Shaping a nanobody to fit chorismate mutase

The target is a bacterial chorismate mutase: MKHPADCESIEDVREAIDALDREIIYLIGSRARYVEVAAHFKTGEESVRATARQRTMLETRRRWADENGLDPDVIESLYRTLLSYFIDREMQEWRET

The starting binder is a nanobody: QVQLVESGGGSVQAGGSLRLSCAASGNILSKGPVGWFRQAPGKEREGVAALFTAYDYTYYADSVKGRFTVSLDNAKNTVYLQMNSLKPEDTALYYCAALRILYDESGFKRSAKSYWGQGTQVTVSA

This is the structural model for those sequences.
């Protein structure tokens, strides 16, 4: 993948963006596997603090968005969508049980 | 094989409370969604409450929201249903269920397996 400053054509740029998007999607999948494994270590008492943990997680993503020149509201929205997607996927399996 | 065994059912008057327990013989309750279904005579089985522990999300059917609480004690390998303010309409056979979804290394679903108890009867008289 060429650095932005090293791109010499629109094809170079498209190849770099495709490579980045592939990595982003891979990392989302990897993240999901770790989230699923985390359930194995929960004691069942975490539900009282679950909202606080989610808020803390989203606040750090907002900070990272700001540090990278991205709108924190937009990035938070992406992470909320991601969470909803995985919950809905498991809810579908539960309903079909 | 892993078994789920419910207990705590019985007869109670409207307005009363019951606590159902579901003990697993193996470590299955933290490997996917876990919760409770019920089936009244002549009706289809319906989902009552479920824990999606990976995401710290809890589902309740509208008919029980605010009255029932599902919880998990992973150390005791047991899921509970606390039922308060019981109504005659809550009369049913209550089943504990756990779902195990297996994904491959690339994150595609490979299989799903459900585990069911035999059910415990709850009868609420007017």
């Amino acid at each position: 993948m060429k650095h932005p400053a090293d791109c010499e054509s629109i094809e170079d740029v498209r190849e770099a963006i495709d490579a980045l998007d592939r990595e982003i999607i891979y990392l989302i999948g990897s993240r999901a596997r770790y989230v699923e494994v985390a359930a194995h270590f929960k004691t069942g008492e975490e539900s009282v603090r679950a909202t606080a943990r989610q808020r803390t997680m989203l606040e750090t993503r907002r900070r990272w968005a700001d540090e990278n020149g991205l709108d924190p509201d937009v990035i938070e929205s992406l992470y909320r969508t991601l969470l909803s997607y995985f919950i809905d996927r498991e809810m579908q399996e539960w309903r079909e049980t | 094989q892993v078994q789920l065994v419910e207990s705590g059912g019985g007869s109670v008057q409207a307005g009363g409370s019951l606590r159902l327990s579901c003990a697993a013989s193996g470590n299955i309750l933290s490997k996917g969604p876990v919760g409770w279904f019920r089936q009244a005579p002549g009706k289809e089985r319906e989902g009552v409450a479920a824990l999606f522990t990976a995401y710290d999300y809890t589902y309740y059917a509208d008919s029980v929201k605010g009255r029932f609480t599902v919880s998990l004690d992973n150390a005791k390998n047991t899921v509970y249903l606390q039922m308060n303010s019981l109504k005659p309409e809550d009369t049913a056979l209550y089943y504990c269920a756990a779902l195990r979804i297996l994904y491959d290394e690339s994150g595609f679903k490979r299989s799903a397996k459900s585990y069911w108890g035999q059910g415990t009867q709850v009868t609420v008289s007017a």

The site is mostly helical. The binder's Pro33, Phe37, Ala50, Phe52, Ala97 and Leu99 surround target Trp94, while its Tyr55 lies against a largely hydrophobic patch that includes target Phe86 and Ile87. Charged target residues, among them Glu36, Lys42, Arg53, Glu90 and Glu93, also line the site.

Numbering runs sequentially along each chain, with no antibody scheme, and every mutation is in the binder. All structures and outcomes here are computed, not measured. Each trial is compared with the working design, the best so far.

Does a variant with threonine in place of Tyr55 and leucine in place of Ile101 retain less affinity than the starting design?

Result: Yes, it is predicted to retain less. Tyr55, in CDR2, packs against target Val35, Leu83, Phe86, Ile87 and Glu90, and Ile101, in CDR3, against target Glu93. The variant cannot be placed reliably, but threonine is plausibly too small to replace the ring.

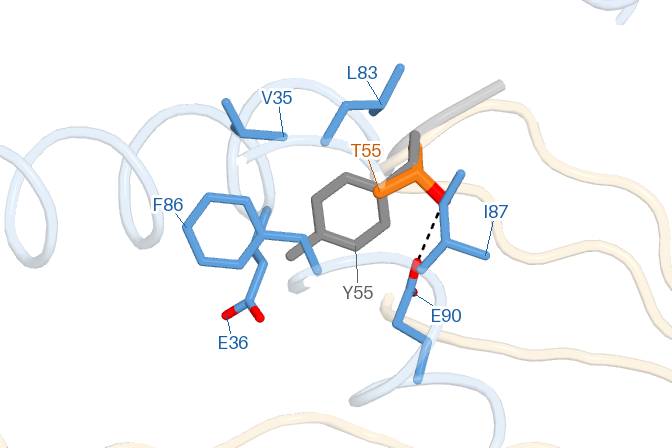
Threonine (orange) in place of Tyr55 (gray), with target residues including Val35, Phe86 and Ile87 in blue. These views use one predicted model apiece and draw its polar contacts as dashes; the text follows the consensus of the predictions, so the two can differ.

Is tryptophan in place of Asp56, with lysine in place of Ser106, worth synthesizing for tighter binding?

Result: Probably not; predicted binding is about the same. Asp56, in CDR2, forms salt bridges with target Lys42 and Arg53. Tryptophan gives these up and lies against target Ala50, Arg53, Gln54 and Met57, so broader packing may compensate. Binder position 106 only grazes target Arg33 either way.

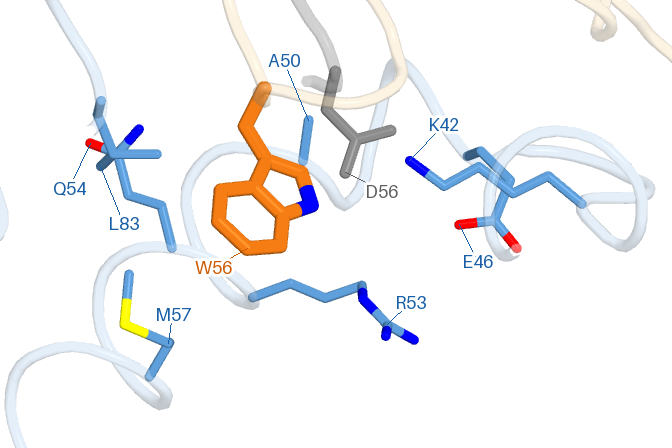
Tryptophan in place of Asp56, with target Lys42, Arg53, Gln54 and Met57.

Does binding rise with glutamate in place of Tyr59 and isoleucine in place of Tyr103?

Result: No, it is predicted to stay flat. Position 59, in CDR2, trades packing on target Met91 for a salt bridge with target Arg95. Position 103, in CDR3, shifts from target Glu36 and Arg89 to target Arg33. Binder Arg110 now pairs with target Glu36 but nears the like-charged Arg89, and some contacts elsewhere disappear. Gains and losses seem to cancel.

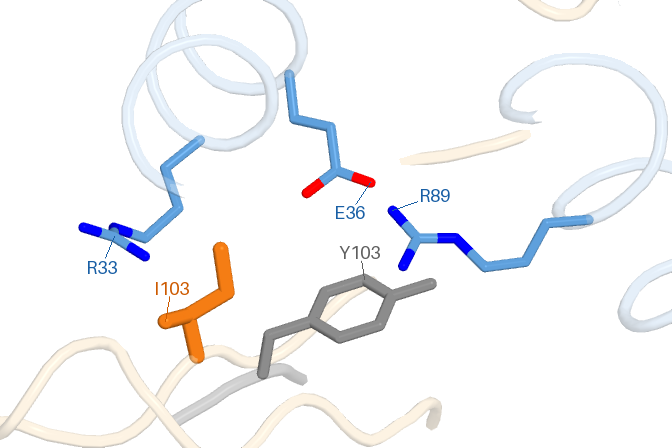
Isoleucine in place of Tyr103, with target Arg33, Glu36 and Arg89.

Where does phenylalanine in place of Pro33, with lysine in place of Tyr55, belong: stronger binder, weaker binder or no change?

Result: A far weaker binder, by prediction. Pro33, in CDR1, rests against target Glu90 and Trp94. No dependable structure emerges, so we can only infer that phenylalanine crowds this spot, or that charged lysine suits the tyrosine's hydrophobic surroundings poorly.

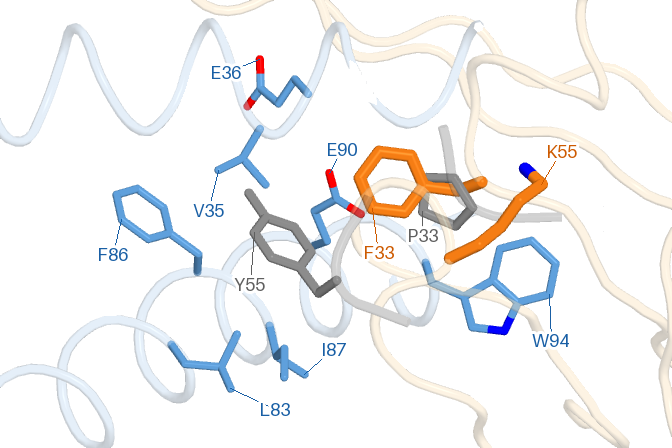
Lysine in place of Tyr55 and phenylalanine in place of Pro33, laid onto the earlier pose beside target Phe86, Glu90 and Trp94.

Is aspartate in place of Tyr55, with serine in place of Tyr103, enhancing, neutral or detrimental?

Result: Detrimental to computed affinity. Both rings are removed, one from the patch around target Phe86 and one from target Glu36 and Arg89. The new contacts are uncertain, though aspartate would offer little packing surface and could repel target Glu90.

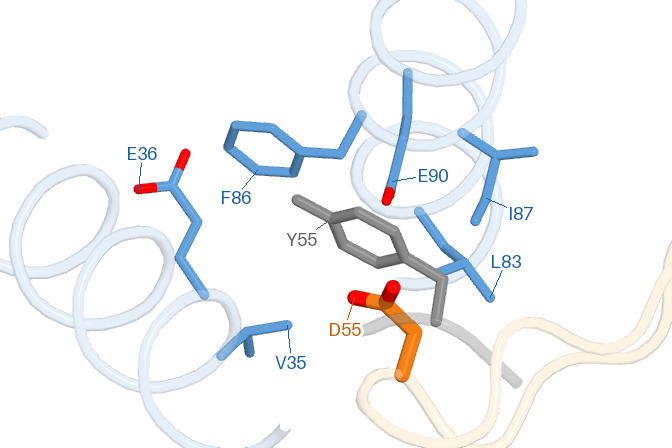
Aspartate in place of Tyr55, with target Phe86, Ile87 and Glu90.

Does threonine in place of Val34, with valine in place of Leu99, leave less affinity?

Result: No, modelled affinity is about the same. Position 34, in CDR1, only brushes target Trp94 before and after. In CDR3, the shorter valine keeps target Trp94 but loses target Glu93, while binder Ser114 gains a hydrogen bond to target Thr97. A smaller hydrophobic residue appears tolerable at 99.

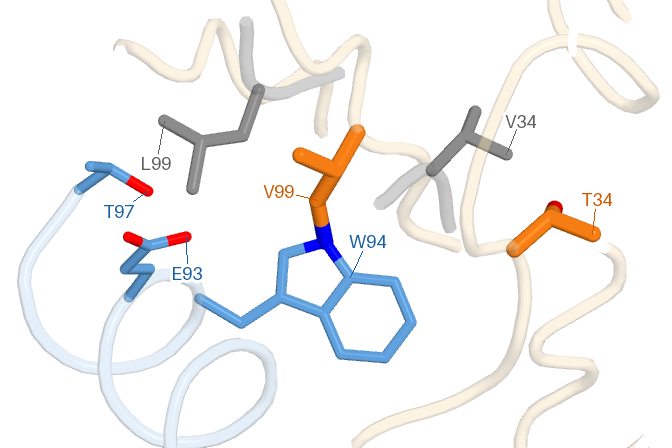
Valine in place of Leu99 and threonine in place of Val34, with target Glu93, Trp94 and Thr97.

Would glycine in place of Asp56, with valine in place of Ser106, be worth making?

Result: No, it is expected to bind worse, and its placement is unresolved. Ser106 hardly meets the target, so suspicion falls on glycine. It removes the salt bridges to target Lys42 and Arg53 and, unlike tryptophan, offers no side chain in return.

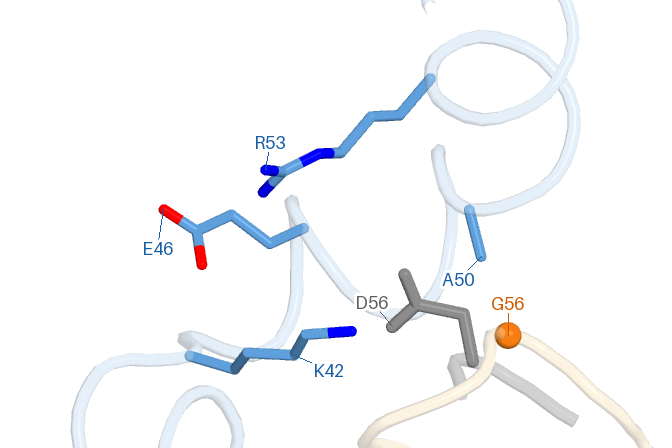
Glycine in place of Asp56, with target Lys42, Ala50 and Arg53.

Does binding rise with tryptophan in place of Ala50 and asparagine in place of Tyr55?

Result: No, predicted binding falls. The binder's Ala50, in CDR2, sits against target Trp94, where another large ring may not fit. Asparagine also takes the aromatic surface away from target Phe86 and Ile87. Without a trustworthy structure, either explanation remains open.

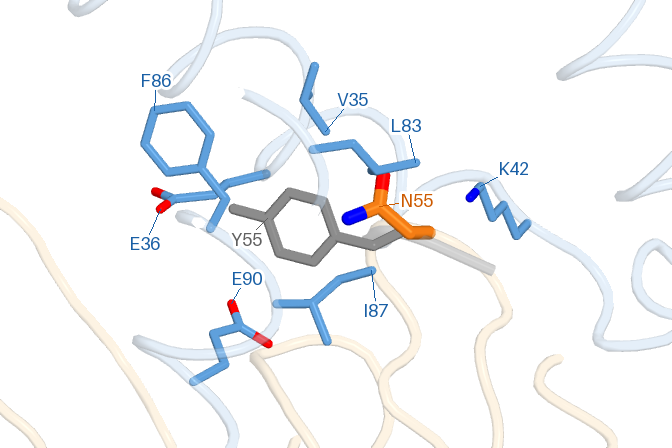
Asparagine in place of Tyr55, laid onto the earlier pose beside target Val35, Phe86 and Ile87.

Do valine in place of Phe52 and tyrosine in place of Thr53 give a stronger binder, a weaker one or no change?

Result: Essentially no predicted change. In CDR2, valine keeps target Glu90 and Met91 but loses Trp94, as does binder Leu99. Tyrosine retains the backbone hydrogen bond to target Lys42, packs against target Ala39, Lys42 and Glu46, and adds hydrogen bonds there. These additions may offset the thinner cover on target Trp94.

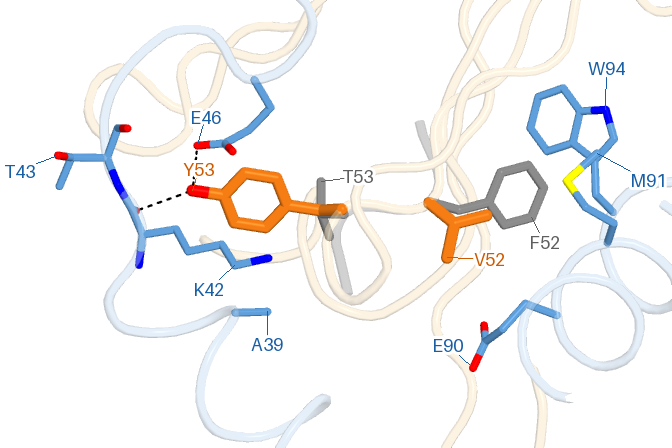
Tyrosine in place of Thr53 and valine in place of Phe52, with target Lys42, Glu46, Met91 and Trp94.

How should we classify arginine in place of Ser30, with histidine in place of Tyr55: enhancing, neutral or detrimental?

Result: Enhancing, by prediction. Ser30, in CDR1, scarcely reaches target Ala39 and His40, whereas arginine packs against His40 and hydrogen bonds to its backbone. Histidine loses target Val35 and Leu83 but keeps a ring against Phe86, Ile87 and Glu90, which the earlier replacements could not supply. Neither mutation can be credited alone. This variant replaces the starting sequence as the working design.

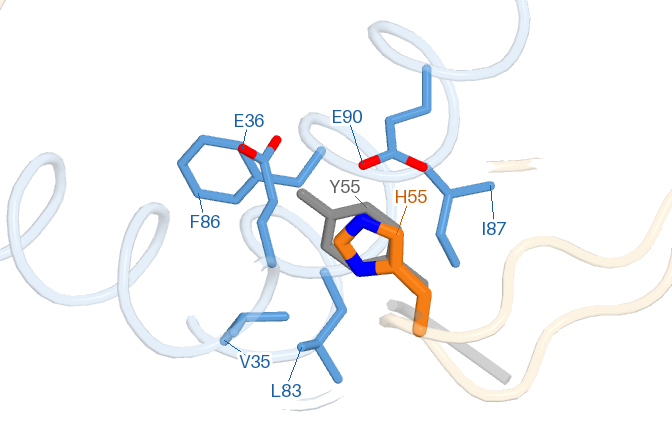
Histidine in place of Tyr55, with target Phe86, Ile87 and Glu90.

Does isoleucine in place of Phe52, with aspartate in place of Leu99, leave less affinity than this working design has?

Result: Yes, far less is predicted, with no reliable binding arrangement. Phe52 touches target Glu90, Met91 and Trp94, and Leu99 touches target Glu93, Trp94 and Thr97. Valine is tolerated at each position in separate trials, so aspartate is the likelier cause: it would put a negative charge beside target Glu93 and the tryptophan ring.

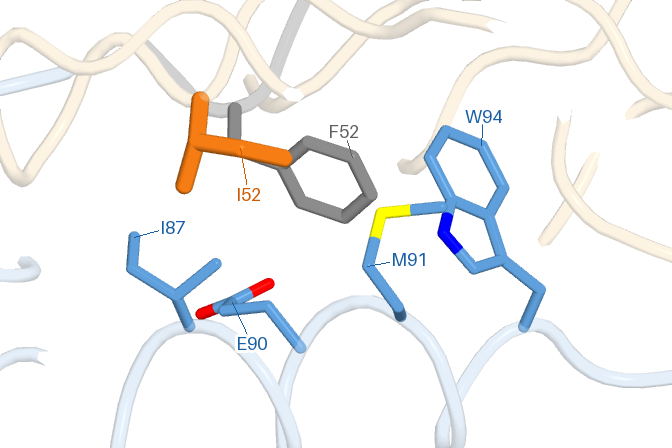
Isoleucine in place of Phe52, with target Glu90, Met91 and Trp94.

Is glutamate in place of Pro33, with tyrosine in place of Asp56, worth synthesizing?

Result: Probably not; computed binding looks unchanged. Glutamate still meets target Trp94 but approaches the like-charged Glu90. Tyrosine exchanges the salt bridges for packing on target Ala50, Arg53 and Gln54, plus a backbone hydrogen bond to Gln54. Binder Arg30 loses some contact with target His40, while packing grows elsewhere. Again, a ring seems a workable substitute at 56.

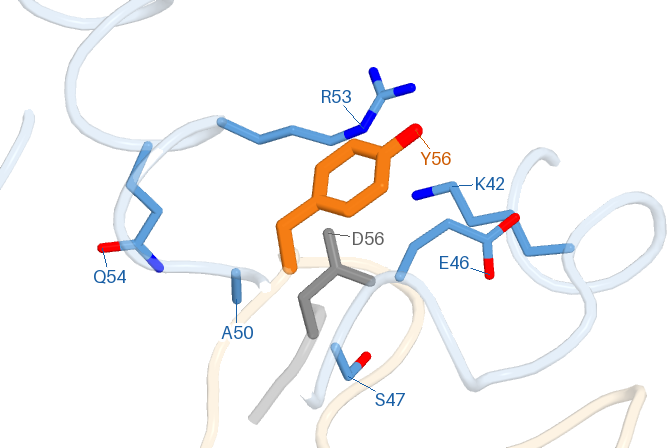
Tyrosine in place of Asp56, with target Lys42, Ala50, Arg53 and Gln54.

Does binding rise with asparagine in place of Arg30 and tryptophan in place of Ala54?

Result: No, it is predicted to fall sharply. Arg30 engages target His40, and Ala54, in CDR2, nestles against target Val35 and Glu36 while its backbone bonds to target Lys42. The variant's contacts cannot be established. Tryptophan may push the loop away, and asparagine may lack arginine's reach.

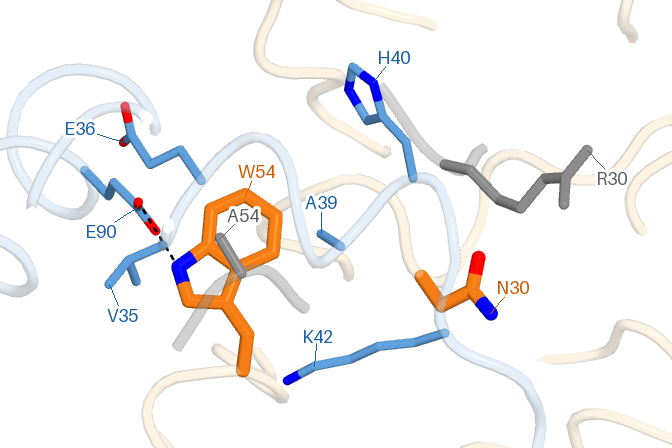
Tryptophan in place of Ala54 and asparagine in place of Arg30, with target Val35, Glu36, His40 and Lys42.

Which bin takes leucine in place of Gly35, with histidine in place of Ile101: stronger, weaker or unchanged?

Result: Much weaker, by prediction. Gly35, in CDR1, only skims target Trp94, and Ile101 now lightly touches target Glu36 and Glu93. Such faint contacts do not explain the loss, and the variant has no convincing fit. One possibility is that leucine finds no room where glycine sits.

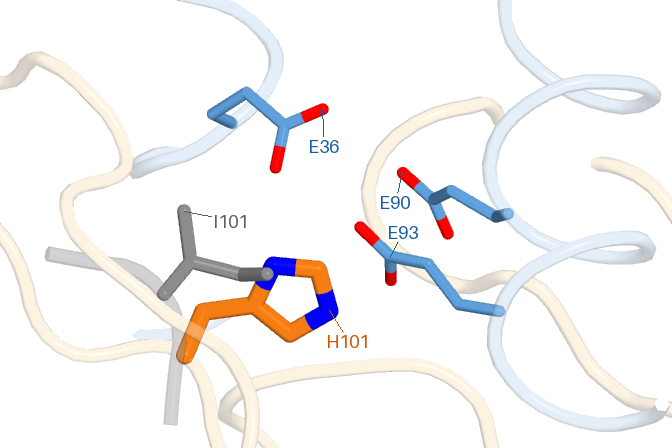
Histidine in place of Ile101, with target Glu36, Glu90 and Glu93.

Is serine in place of Val34, with leucine in place of Ala112, enhancing, neutral or detrimental?

Result: Enhancing for modelled affinity. Position 34 stays at the margin of target Trp94. In CDR3, leucine packs against target Glu93, which alanine hardly reaches; even glutamate has a hydrocarbon stretch that can suit a nonpolar neighbor. Binder Thr53 also gains packing on target Ala39 and Lys42, and binder Ile101 on target Glu36, so the benefit may be spread out. Both mutations join the working design.

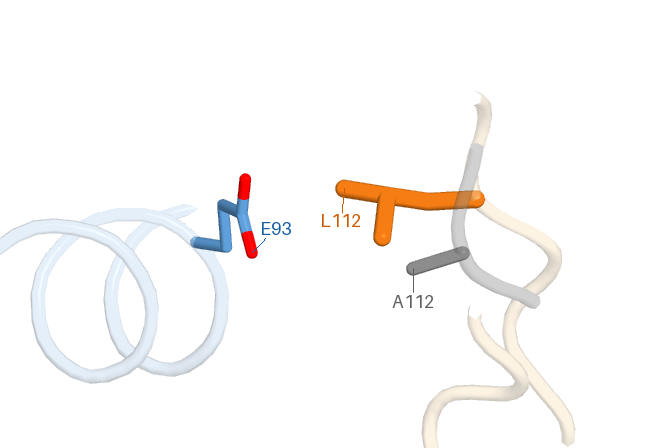
Leucine in place of Ala112, with target Glu93.

Does histidine in place of Lys31, with glutamate in place of Arg100, leave less affinity?

Result: No, about the same is expected. Either residue at 31, in CDR1, lies against target His40. Position 100, in CDR3, has no lasting contact with the target, which probably explains why reversing its charge is tolerated.

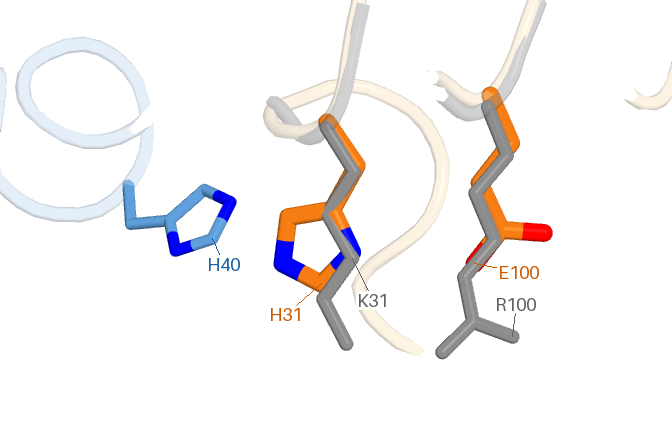
Histidine in place of Lys31 and glutamate in place of Arg100, with target His40.

Would leucine in place of Thr53, with glycine in place of Ser106, be worth making?

Result: Yes, likely so; predicted binding improves. Leucine keeps the packing on target Ala39 and the backbone bond to target Lys42, though it no longer packs against that lysine. Position 106 has no steady partner before or after. Binder Arg30 gains a backbone hydrogen bond with target His40, while binder Tyr57 and Asn74 lose contacts. These shifts do not clearly explain the gain. Both mutations are kept.

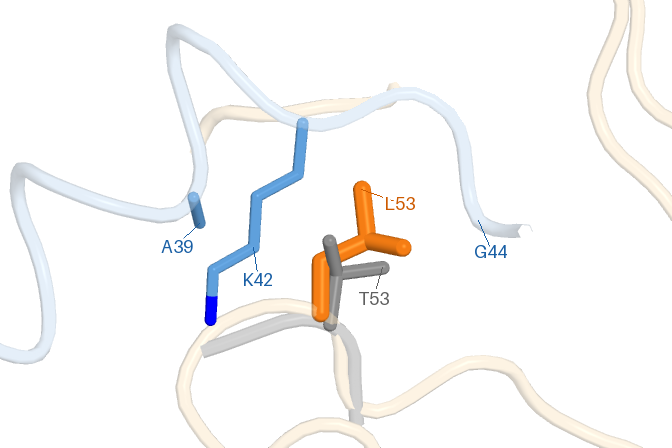
Leucine in place of Thr53, with target Ala39, Lys42 and Gly44.

That variant is the best overall, with a confidently modelled interface and far better predicted binding than the start. It carries the new residues Arg30, Ser34, Leu53, His55, Gly106 and Leu112: QVQLVESGGGSVQAGGSLRLSCAASGNILRKGPSGWFRQAPGKEREGVAALFLAHDYTYYADSVKGRFTVSLDNAKNTVYLQMNSLKPEDTALYYCAALRILYDEGGFKRSLKSYWGQGTQVTVSA

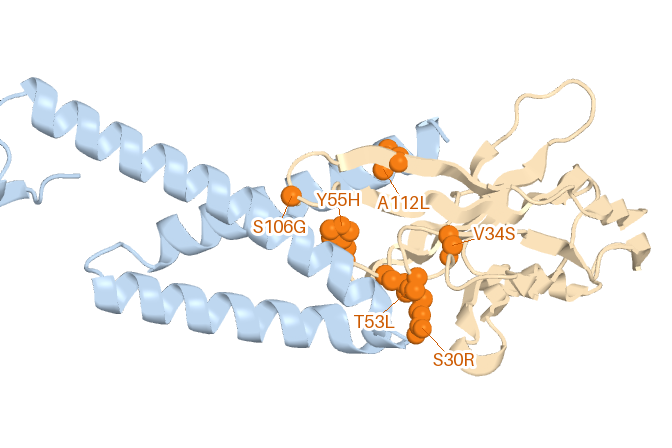
The final complex, with the target pale blue, the binder pale orange and side chains that differ from the start as orange spheres.

What, then, does this target want? Because mutations come in pairs, preferences at single positions are inferences. The predictions favor a snug, mostly nonpolar cradle for target Trp94, built from binder Pro33, Phe37, Ala50, Phe52, Ala97 and Leu99. They favor a ring at binder position 55 against target Phe86 and Ile87, where the final histidine also hydrogen bonds to target Glu90. Binder position 56 can offer either an acid for target Lys42 and Arg53 or a large aromatic surface.

Around this core, the predictions favor arginine at 30 against target His40, leucine at 112 against target Glu93, and a CDR2 backbone close enough for Leu53 and Ala54 to bond to target Lys42. They disfavor designs that lose the ring at 55, strip the side chain from 56, put an acid at 99, or place bulky residues at binder positions 35, 50 and 54.